The target is a bacterial DUF4143 domain-containing protein.

Target sequence: MLGHPVAGGSWEGFVIESLIAAAPDGSAANFYRTAAGAEIDLVMTMPGGAIWVYEIKRSLSPKLERGFHHACEDLKPARRTVIYAGTEAYPLSQDIMVMSLREAAQILRGAAQS

Starting antibody Fv: VH: QVQLQESGPGLVAPSQSLSITCTVSGFSLAFYNVNWVRQPPGKGLEWLGMIQFDGRTYYNSALKSRLSISKDNSKSQVFLKMNSLHTDDTARYYCARSSYPGMDYWGQGTTLTVSS VL: DIVLTQSPASLSASVGETVTITCRASGNIDEYLAWYQQKQGKSPQLLVYYADILLDGVPSRFSGSGSGTQYSLKINSLQPDDFGSYYCQHDYGMPLTFGGGTKLEIK

Modelled complex:
Amino acid sequence: MLGHPVAGGSWEGFVIESLIAAAPDGSAANFYRTAAGAEIDLVMTMPGGAIWVYEIKRSLSPKLERGFHHACEDLKPARRTVIYAGTEAYPLSQDIMVMSLREAAQILRGAAQS
Amino acid sequence: QVQLQESGPGLVAPSQSLSITCTVSGFSLAFYNVNWVRQPPGKGLEWLGMIQFDGRTYYNSALKSRLSISKDNSKSQVFLKMNSLHTDDTARYYCARSSYPGMDYWGQGTTLTVSS
Amino acid sequence: DIVLTQSPASLSASVGETVTITCRASGNIDEYLAWYQQKQGKSPQLLVYYADILLDGVPSRFSGSGSGTQYSLKINSLQPDDFGSYYCQHDYGMPLTFGGGTKLEIK
Repeated sequence: MLGHPVAGGSWEGFVIESLIAAAPDGSAANFYRTAAGAEIDLVMTMPGGAIWVYEIKRSLSPKLERGFHHACEDLKPARRTVIYAGTEAYPLSQDIMVMSLREAAQILRGAAQS
Repeated sequence: QVQLQESGPGLVAPSQSLSITCTVSGFSLAFYNVNWVRQPPGKGLEWLGMIQFDGRTYYNSALKSRLSISKDNSKSQVFLKMNSLHTDDTARYYCARSSYPGMDYWGQGTTLTVSS
Repeated sequence: DIVLTQSPASLSASVGETVTITCRASGNIDEYLAWYQQKQGKSPQLLVYYADILLDGVPSRFSGSGSGTQYSLKINSLQPDDFGSYYCQHDYGMPLTFGGGTKLEIK
């Protein structure tokens, strides 16, 4: 039986639940927020301890805010991924990828099989 | 502890090919990216390219036609190949892991001399 | 490709002085700029990323700043261990590029 993917029905919530469902067994999923208001939409702790973080944007030309970069100081993630509504995967920076939900989920399923 | 170590031929003749191996330990190539950077004697740093955790590669635009980066996750090795060497390719070659916040761990580098 | 122009190319200073090194990008890089230090005979070490965020363990006398196309690294109260070469590097898309470097020498 399929339930609604998120409380409130938002696209962001749908993306988060889809990524969690694709993640390897033994992964832990959280959001991250500081008292100063820095946020990361999804923090995935992979089996073995590597941290992968996701930011979810609606723009076809997404940008990351300073709060995201400062939150990464605390988490020191191995990967930073921006999920957007477009189809092409491309590097925003050397270690930050922008991609579709479909591709990000495929990458997580591939990590589960490793 | 994270370590990277480059090994290469040292001396190569012009027009031949270079192959350098970066052997890593303390982290998995399945989760981290690796960059290649070179430094000619007395000169600055030049980024050559990178291989991402999932196998995607990106290259320095001026050198792209001569470069190939690959890896073998099971051996914890990353490979740099460069064709059609010139004397200007004489440099110290580094591999460096990157993720957050950038290229945080570097090898010691290995020197390549291209001489006729 | 983004070209990074560092200035000065070399700089002499005394222990205790404050110095500023600049890096100008040929196009907007949205603060995706890092600073590396390289001591003689050693591999580069990352000091600053995203223009102004210091890595853990980097002394607070180092500070980065800038936006758009203009960036700088400031070193307050120079210590003997601070002498060496400094490189800026952008990571806004691909390819990555380094600045030409600044050699900081003891006067």

Every structure and binding outcome here comes from prediction, and nothing has been measured. Numbering runs sequentially along each chain, with H: marking the heavy chain, L: the light chain and no prefix the target.

## Design 1

What's the verdict on L:Tyr50 to Met with L:Gly93 to Ala? Unfavourable, with far weaker predicted binding than the starting design, which remains the baseline. In CDR-L2, L:Tyr50 lies against target Arg66 and His69, while the backbone of L:Gly93 in CDR-L3 hydrogen-bonds to that of Leu92. The mutant cannot be placed reliably on the target. Losing the flat ring or the glycine's flexibility could be responsible.

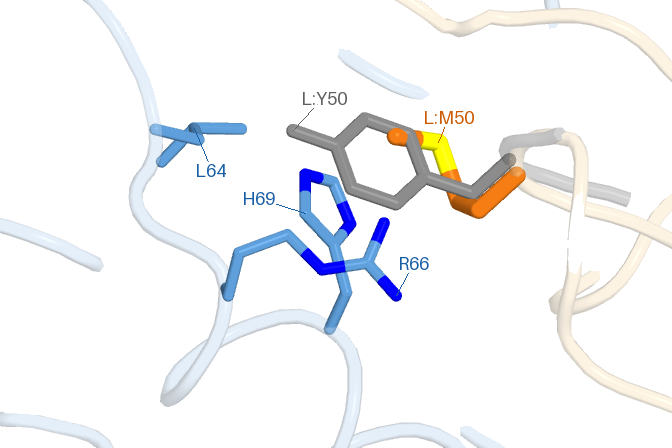
L:Tyr50 to Met beside Leu64, Arg66 and His69, with the old side chain gray, the new one orange and target residues blue. Each close-up shows one of several predicted models, with close polar atoms joined by dashes; the discussion ignores those that don't recur across predictions.

## Design 2

What do H:Asn33 to Met and L:Tyr32 to Asn mean for binding? Reduced binding is predicted. In CDR-H1, methionine touches Arg79 and Asp95 but cannot keep asparagine's hydrogen bond to Asp95. In CDR-L1, L:Tyr32 hydrogen-bonds to His69 and rests on it and Ser93, whereas the shorter asparagine finds no lasting partner. H:Ser98 also loses its bond to Asp95, probably leaving that carboxylate poorly satisfied.

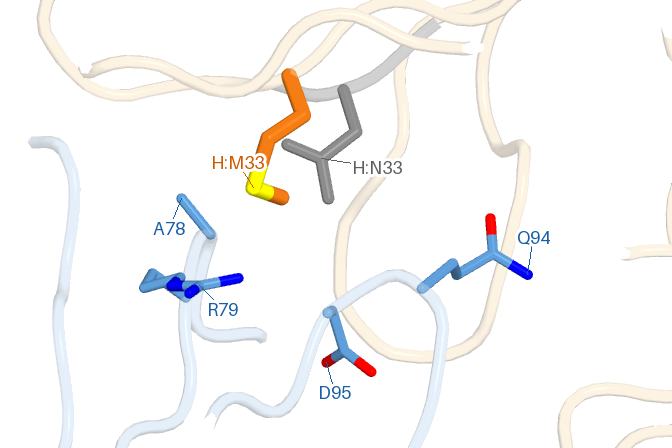
H:Asn33 to Met near Ala78, Arg79, Gln94 and Asp95.

## Design 3

Would H:Gly102 to Arg with L:Met94 to Ile bind less well than the baseline? Yes, less well, by prediction. Like the glycine it replaces in CDR-H3, arginine only grazes Gln94 and Asp95, so its charge earns no salt bridge. In CDR-L3, methionine covers Pro91 and Gln94, but the shorter, branched isoleucine merely brushes Pro91. Either change may contribute.

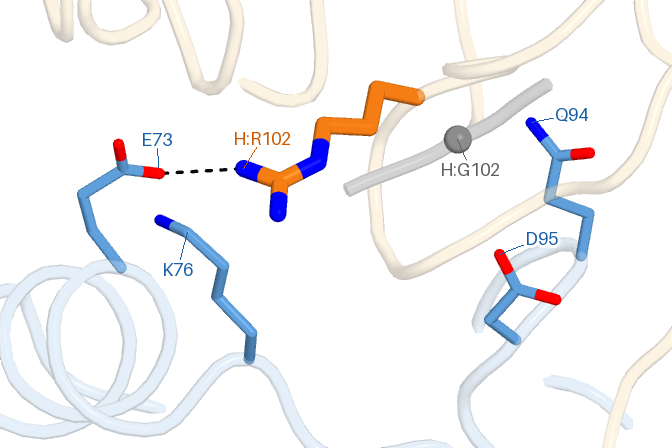
H:Gly102 to Arg near Glu73, Lys76, Gln94 and Asp95.

## Design 4

Is H:Phe53 to Trp with L:Tyr32 to Val expected to enhance or reduce affinity? It is expected to reduce it sharply. H:Phe53, in CDR-H2, sits against Trp52, Arg79 and Ile107. Tryptophan may be too large there, and valine cannot supply L:Tyr32's hydrogen bond to His69. No dependable model of the complex emerges to test either idea.

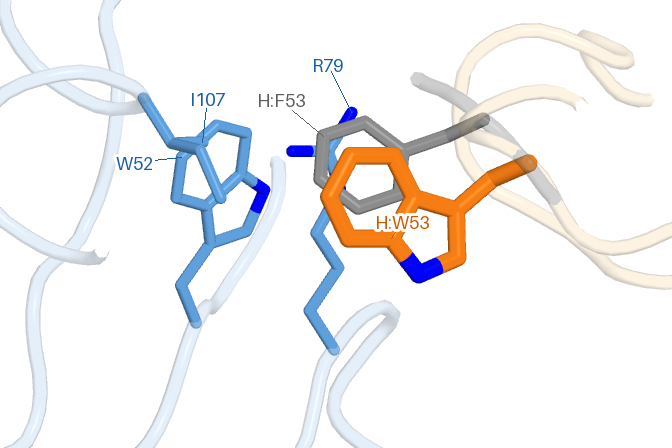
H:Phe53 to Trp near Trp52, Arg79 and Ile107.

## Design 5

How does L:Tyr32 to Gln with L:Leu96 to Ser rate? Very harmful to predicted binding. Glutamine gives up the His69 contact and only skims Leu92 and Ser93, so being polar appears insufficient to replace tyrosine. In CDR-L3, the small serine loses most of leucine's contact with Gln94.

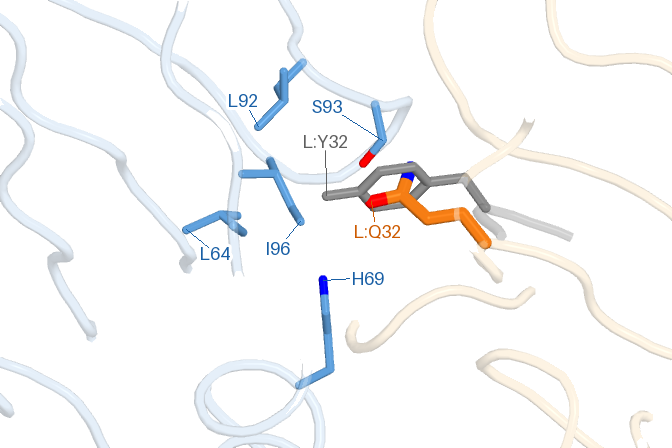
L:Tyr32 to Gln near Leu64, His69, Leu92, Ser93 and Ile96.

## Design 6

What's the verdict on H:Ser98 to Arg? Unfavourable, with weaker predicted binding. This CDR-H3 serine hydrogen-bonds to Asp95. Arginine forms a salt bridge there and a hydrogen bond to Gln94, but also brings positive charge close to Arg80. Meanwhile H:Asn33 loses Asp95, and H:Gln52 and H:Arg56 leave Met97. Repulsion and displaced neighbours probably outweigh the new bonds.

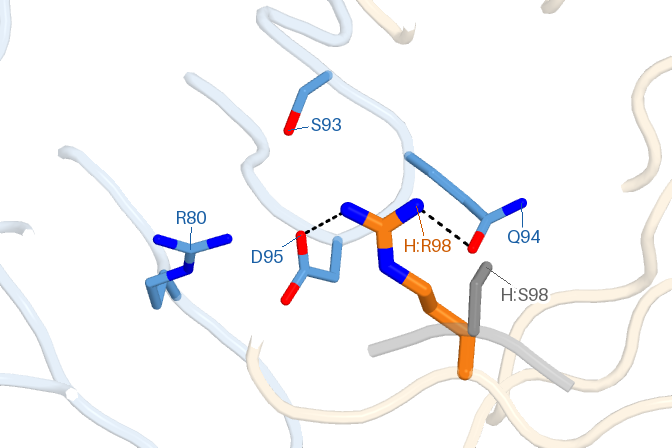
H:Ser98 to Arg near Arg80, Ser93, Gln94 and Asp95.

## Design 7

What does H:Arg56 to Leu mean for binding? Reduced binding is predicted. This CDR-H2 arginine lies against Met97 and forms a salt bridge with Glu103. Leucine holds on to neither, suggesting that both reach and positive charge matter here.

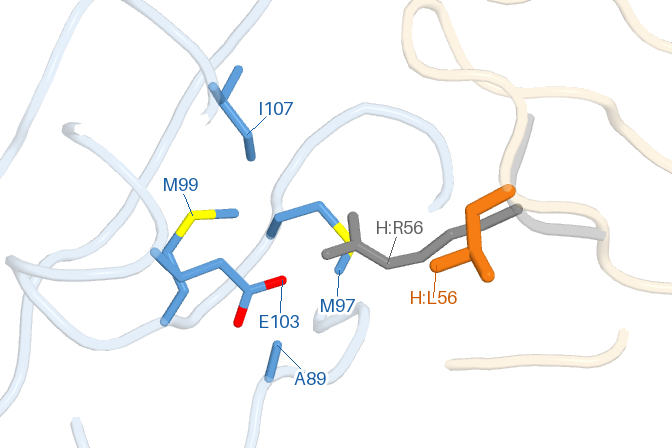
H:Arg56 to Leu near Ala89, Met97, Met99, Glu103 and Ile107.

## Design 8

Would H:Tyr100 to Phe with L:Asp91 to Met bind less well than the baseline? No, it is predicted to bind better, and it becomes the new baseline. In CDR-H3, phenylalanine keeps the ring's contacts with Cys72, Glu73, Lys76, Pro77 and Arg80, though tyrosine's hydrogen bonds are absent from this model.

In CDR-L3, aspartate rests against Ser93 and Gln94 without a salt bridge. Methionine stays against Gln94 and adds a backbone hydrogen bond to it, while H:Met103 and L:Gln89 also engage Gln94. Removing an unpaired charge may help the site close up, but neither mutation is tested alone.

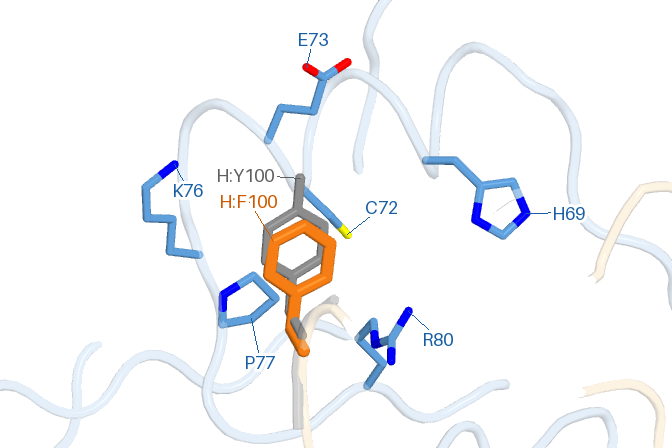
H:Tyr100 to Phe near His69, Cys72, Glu73, Lys76, Pro77 and Arg80.

## Design 9

Is H:Gly102 to His expected to enhance or reduce affinity? It is expected to reduce it greatly. Glycine sits at the edge of Gln94 and Asp95. Histidine adds only glancing contact with Arg80 and Ser93, and L:Gln89 loses its hydrogen bond to Gln94. The contacts hardly account for so large a drop; the loop may need glycine's small size or flexibility.

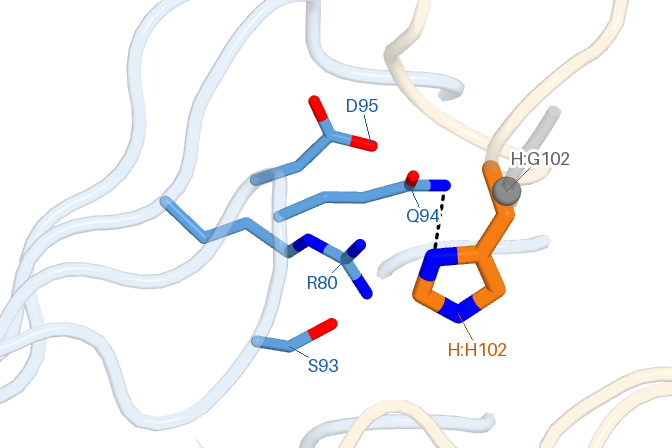
H:Gly102 to His near Arg80, Ser93, Gln94 and Asp95.

## Design 10

How does H:Phe100 to Tyr with L:Gly93 to Arg rate? Neutral for predicted binding, so the baseline stays. Tyrosine touches the same residues as phenylalanine, suggesting that the ring matters more than the hydroxyl. Arginine loses glycine's backbone bond to Leu92 and finds no stable replacement. That loss seems tolerable, unless the two mutations offset each other.

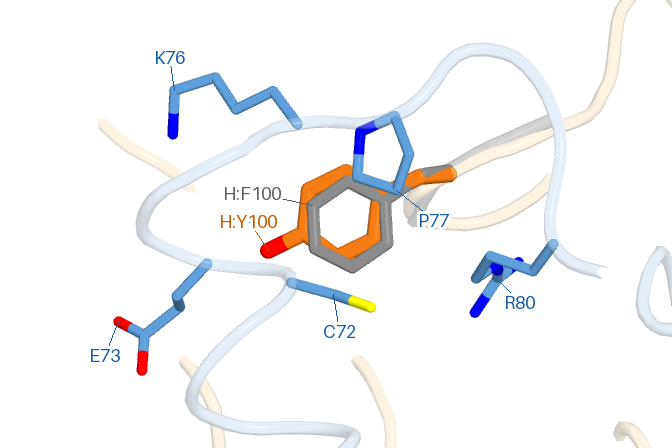
H:Phe100 to Tyr near Cys72, Glu73, Lys76, Pro77 and Arg80.

## Design 11

What's the verdict on H:Asn33 to Lys with H:Gly102 to His? Unfavourable, with far weaker predicted binding. Lysine replaces a short hydrogen-bond partner of Asp95 with a long cation close to Arg79, and the model settles on no trustworthy arrangement. The histidine alone already causes a large predicted loss, so lysine's own effect is unclear.

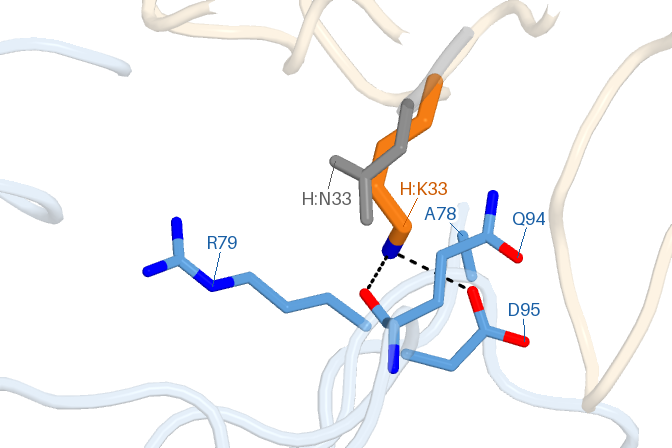
H:Asn33 to Lys near Ala78, Arg79, Gln94 and Asp95.

## Design 12

What does H:Phe53 to Val mean for binding? Enhanced binding is predicted, and this becomes the baseline, keeping H:Phe100 and L:Met91. Phenylalanine contacts Arg79 and Ile107 in the previous baseline, whereas valine contacts Arg79 and Trp52. Nearby H:Phe31 gains contact with Met46 and Ala111 and a backbone hydrogen bond to Trp52. The smaller side chain seems to let CDR-H1 settle closer, outweighing the loss of H:Ser99's bond to Arg80 and H:Met103's contact with Gln94.

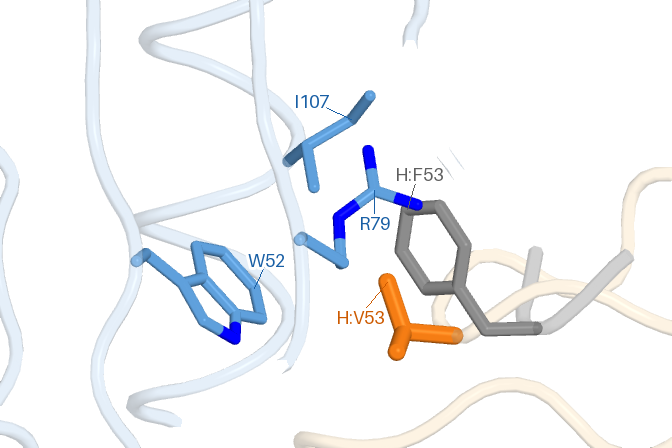
H:Phe53 to Val near Trp52, Arg79 and Ile107.

## Design 13

Would L:Ile53 to Leu bind less well than the baseline? No, about as well, by prediction, and the baseline stays. Isoleucine in CDR-L2 rests on His70 and Glu73, while leucine only brushes Arg66 and Glu73. This contact probably contributes little.

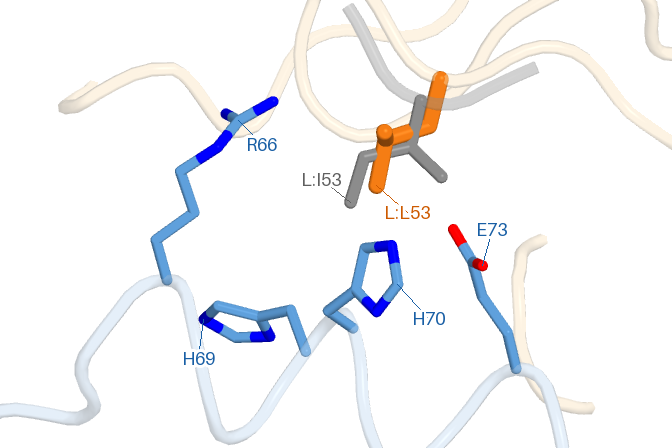
L:Ile53 to Leu near Arg66, His69, His70 and Glu73.

## Design 14

Is H:Asp54 to Met with H:Phe100 to Ala expected to enhance or reduce affinity? It is expected to reduce it severely. In CDR-H2, methionine removes a negative charge near Glu103, keeps Ile107 and reaches Gly110. Alanine retains Pro77 and Arg80 and gains a backbone bond to Asp95, but abandons Cys72, Glu73 and Lys76. The bonds from H:Asn33 to Asp95 and L:Met91 to Gln94 also disappear. The missing ring is the likelier cause, though the pairing leaves that unproven.

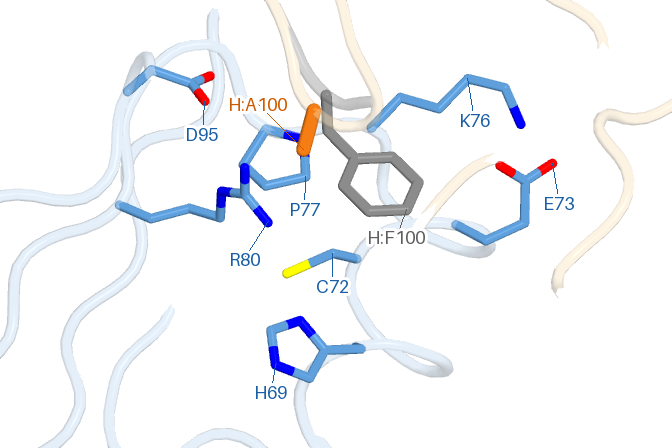
H:Phe100 to Ala near His69, Cys72, Glu73, Lys76, Pro77, Arg80 and Asp95.

## Design 15

How does H:Val53 to Tyr rate? Harmful to predicted binding. Tyrosine keeps Arg79 but loses Trp52, and H:Phe31 gives up Met46, Ala50 and its backbone bond to Trp52. Backbone bonds gained by H:Ala30 and H:Ser99 apparently do not compensate. As with phenylalanine, a ring here seems to hinder CDR-H1.

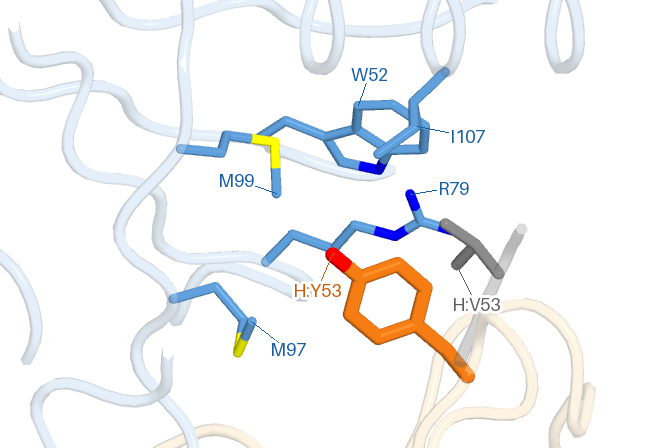
H:Val53 to Tyr near Trp52, Arg79, Met97, Met99 and Ile107.

## What the target wants

Design 12 is the best overall, carrying H:Phe53 to Val, H:Tyr100 to Phe and L:Asp91 to Met. Its interface is modelled with confidence, and its predicted binding is far better than the starting design's.

Final sequence: VH: QVQLQESGPGLVAPSQSLSITCTVSGFSLAFYNVNWVRQPPGKGLEWLGMIQVDGRTYYNSALKSRLSISKDNSKSQVFLKMNSLHTDDTARYYCARSSFPGMDYWGQGTTLTVSS VL: DIVLTQSPASLSASVGETVTITCRASGNIDEYLAWYQQKQGKSPQLLVYYADILLDGVPSRFSGSGSGTQYSLKINSLQPDDFGSYYCQHMYGMPLTFGGGTKLEIK

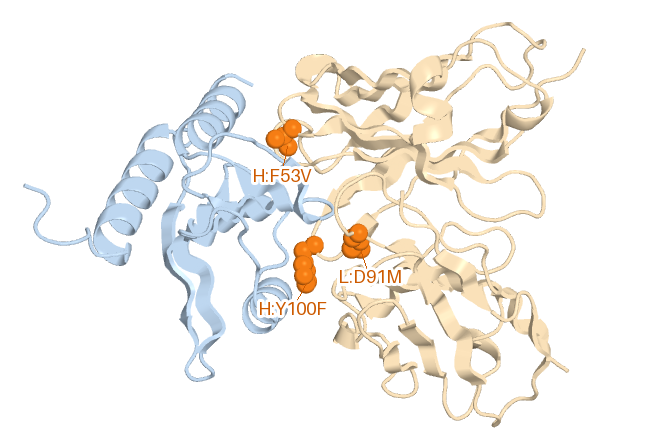
The final complex, with the target pale blue, the binder pale orange and side chains that differ from the start as orange spheres.

The predictions favor an aromatic ring at H:100 against Cys72, Glu73, Lys76, Pro77 and Arg80, and a compact hydrophobic residue at H:53 that lets H:Phe31 settle by Trp52. They favor the reach and charge of H:Arg56 for Met97 and Glu103, and short polar partners for Asp95 at H:Asn33 and H:Ser98. On paired mutations only, they also support L:Tyr32 and L:Tyr50 around His69, and nonpolar L:Met91, L:Met94 and L:Leu96 around Gln94.

They argue against replacing H:Gly102 with a bulky residue, putting a ring at H:53, crowding Arg80 with positive charge, or removing the rings at H:100 and L:32.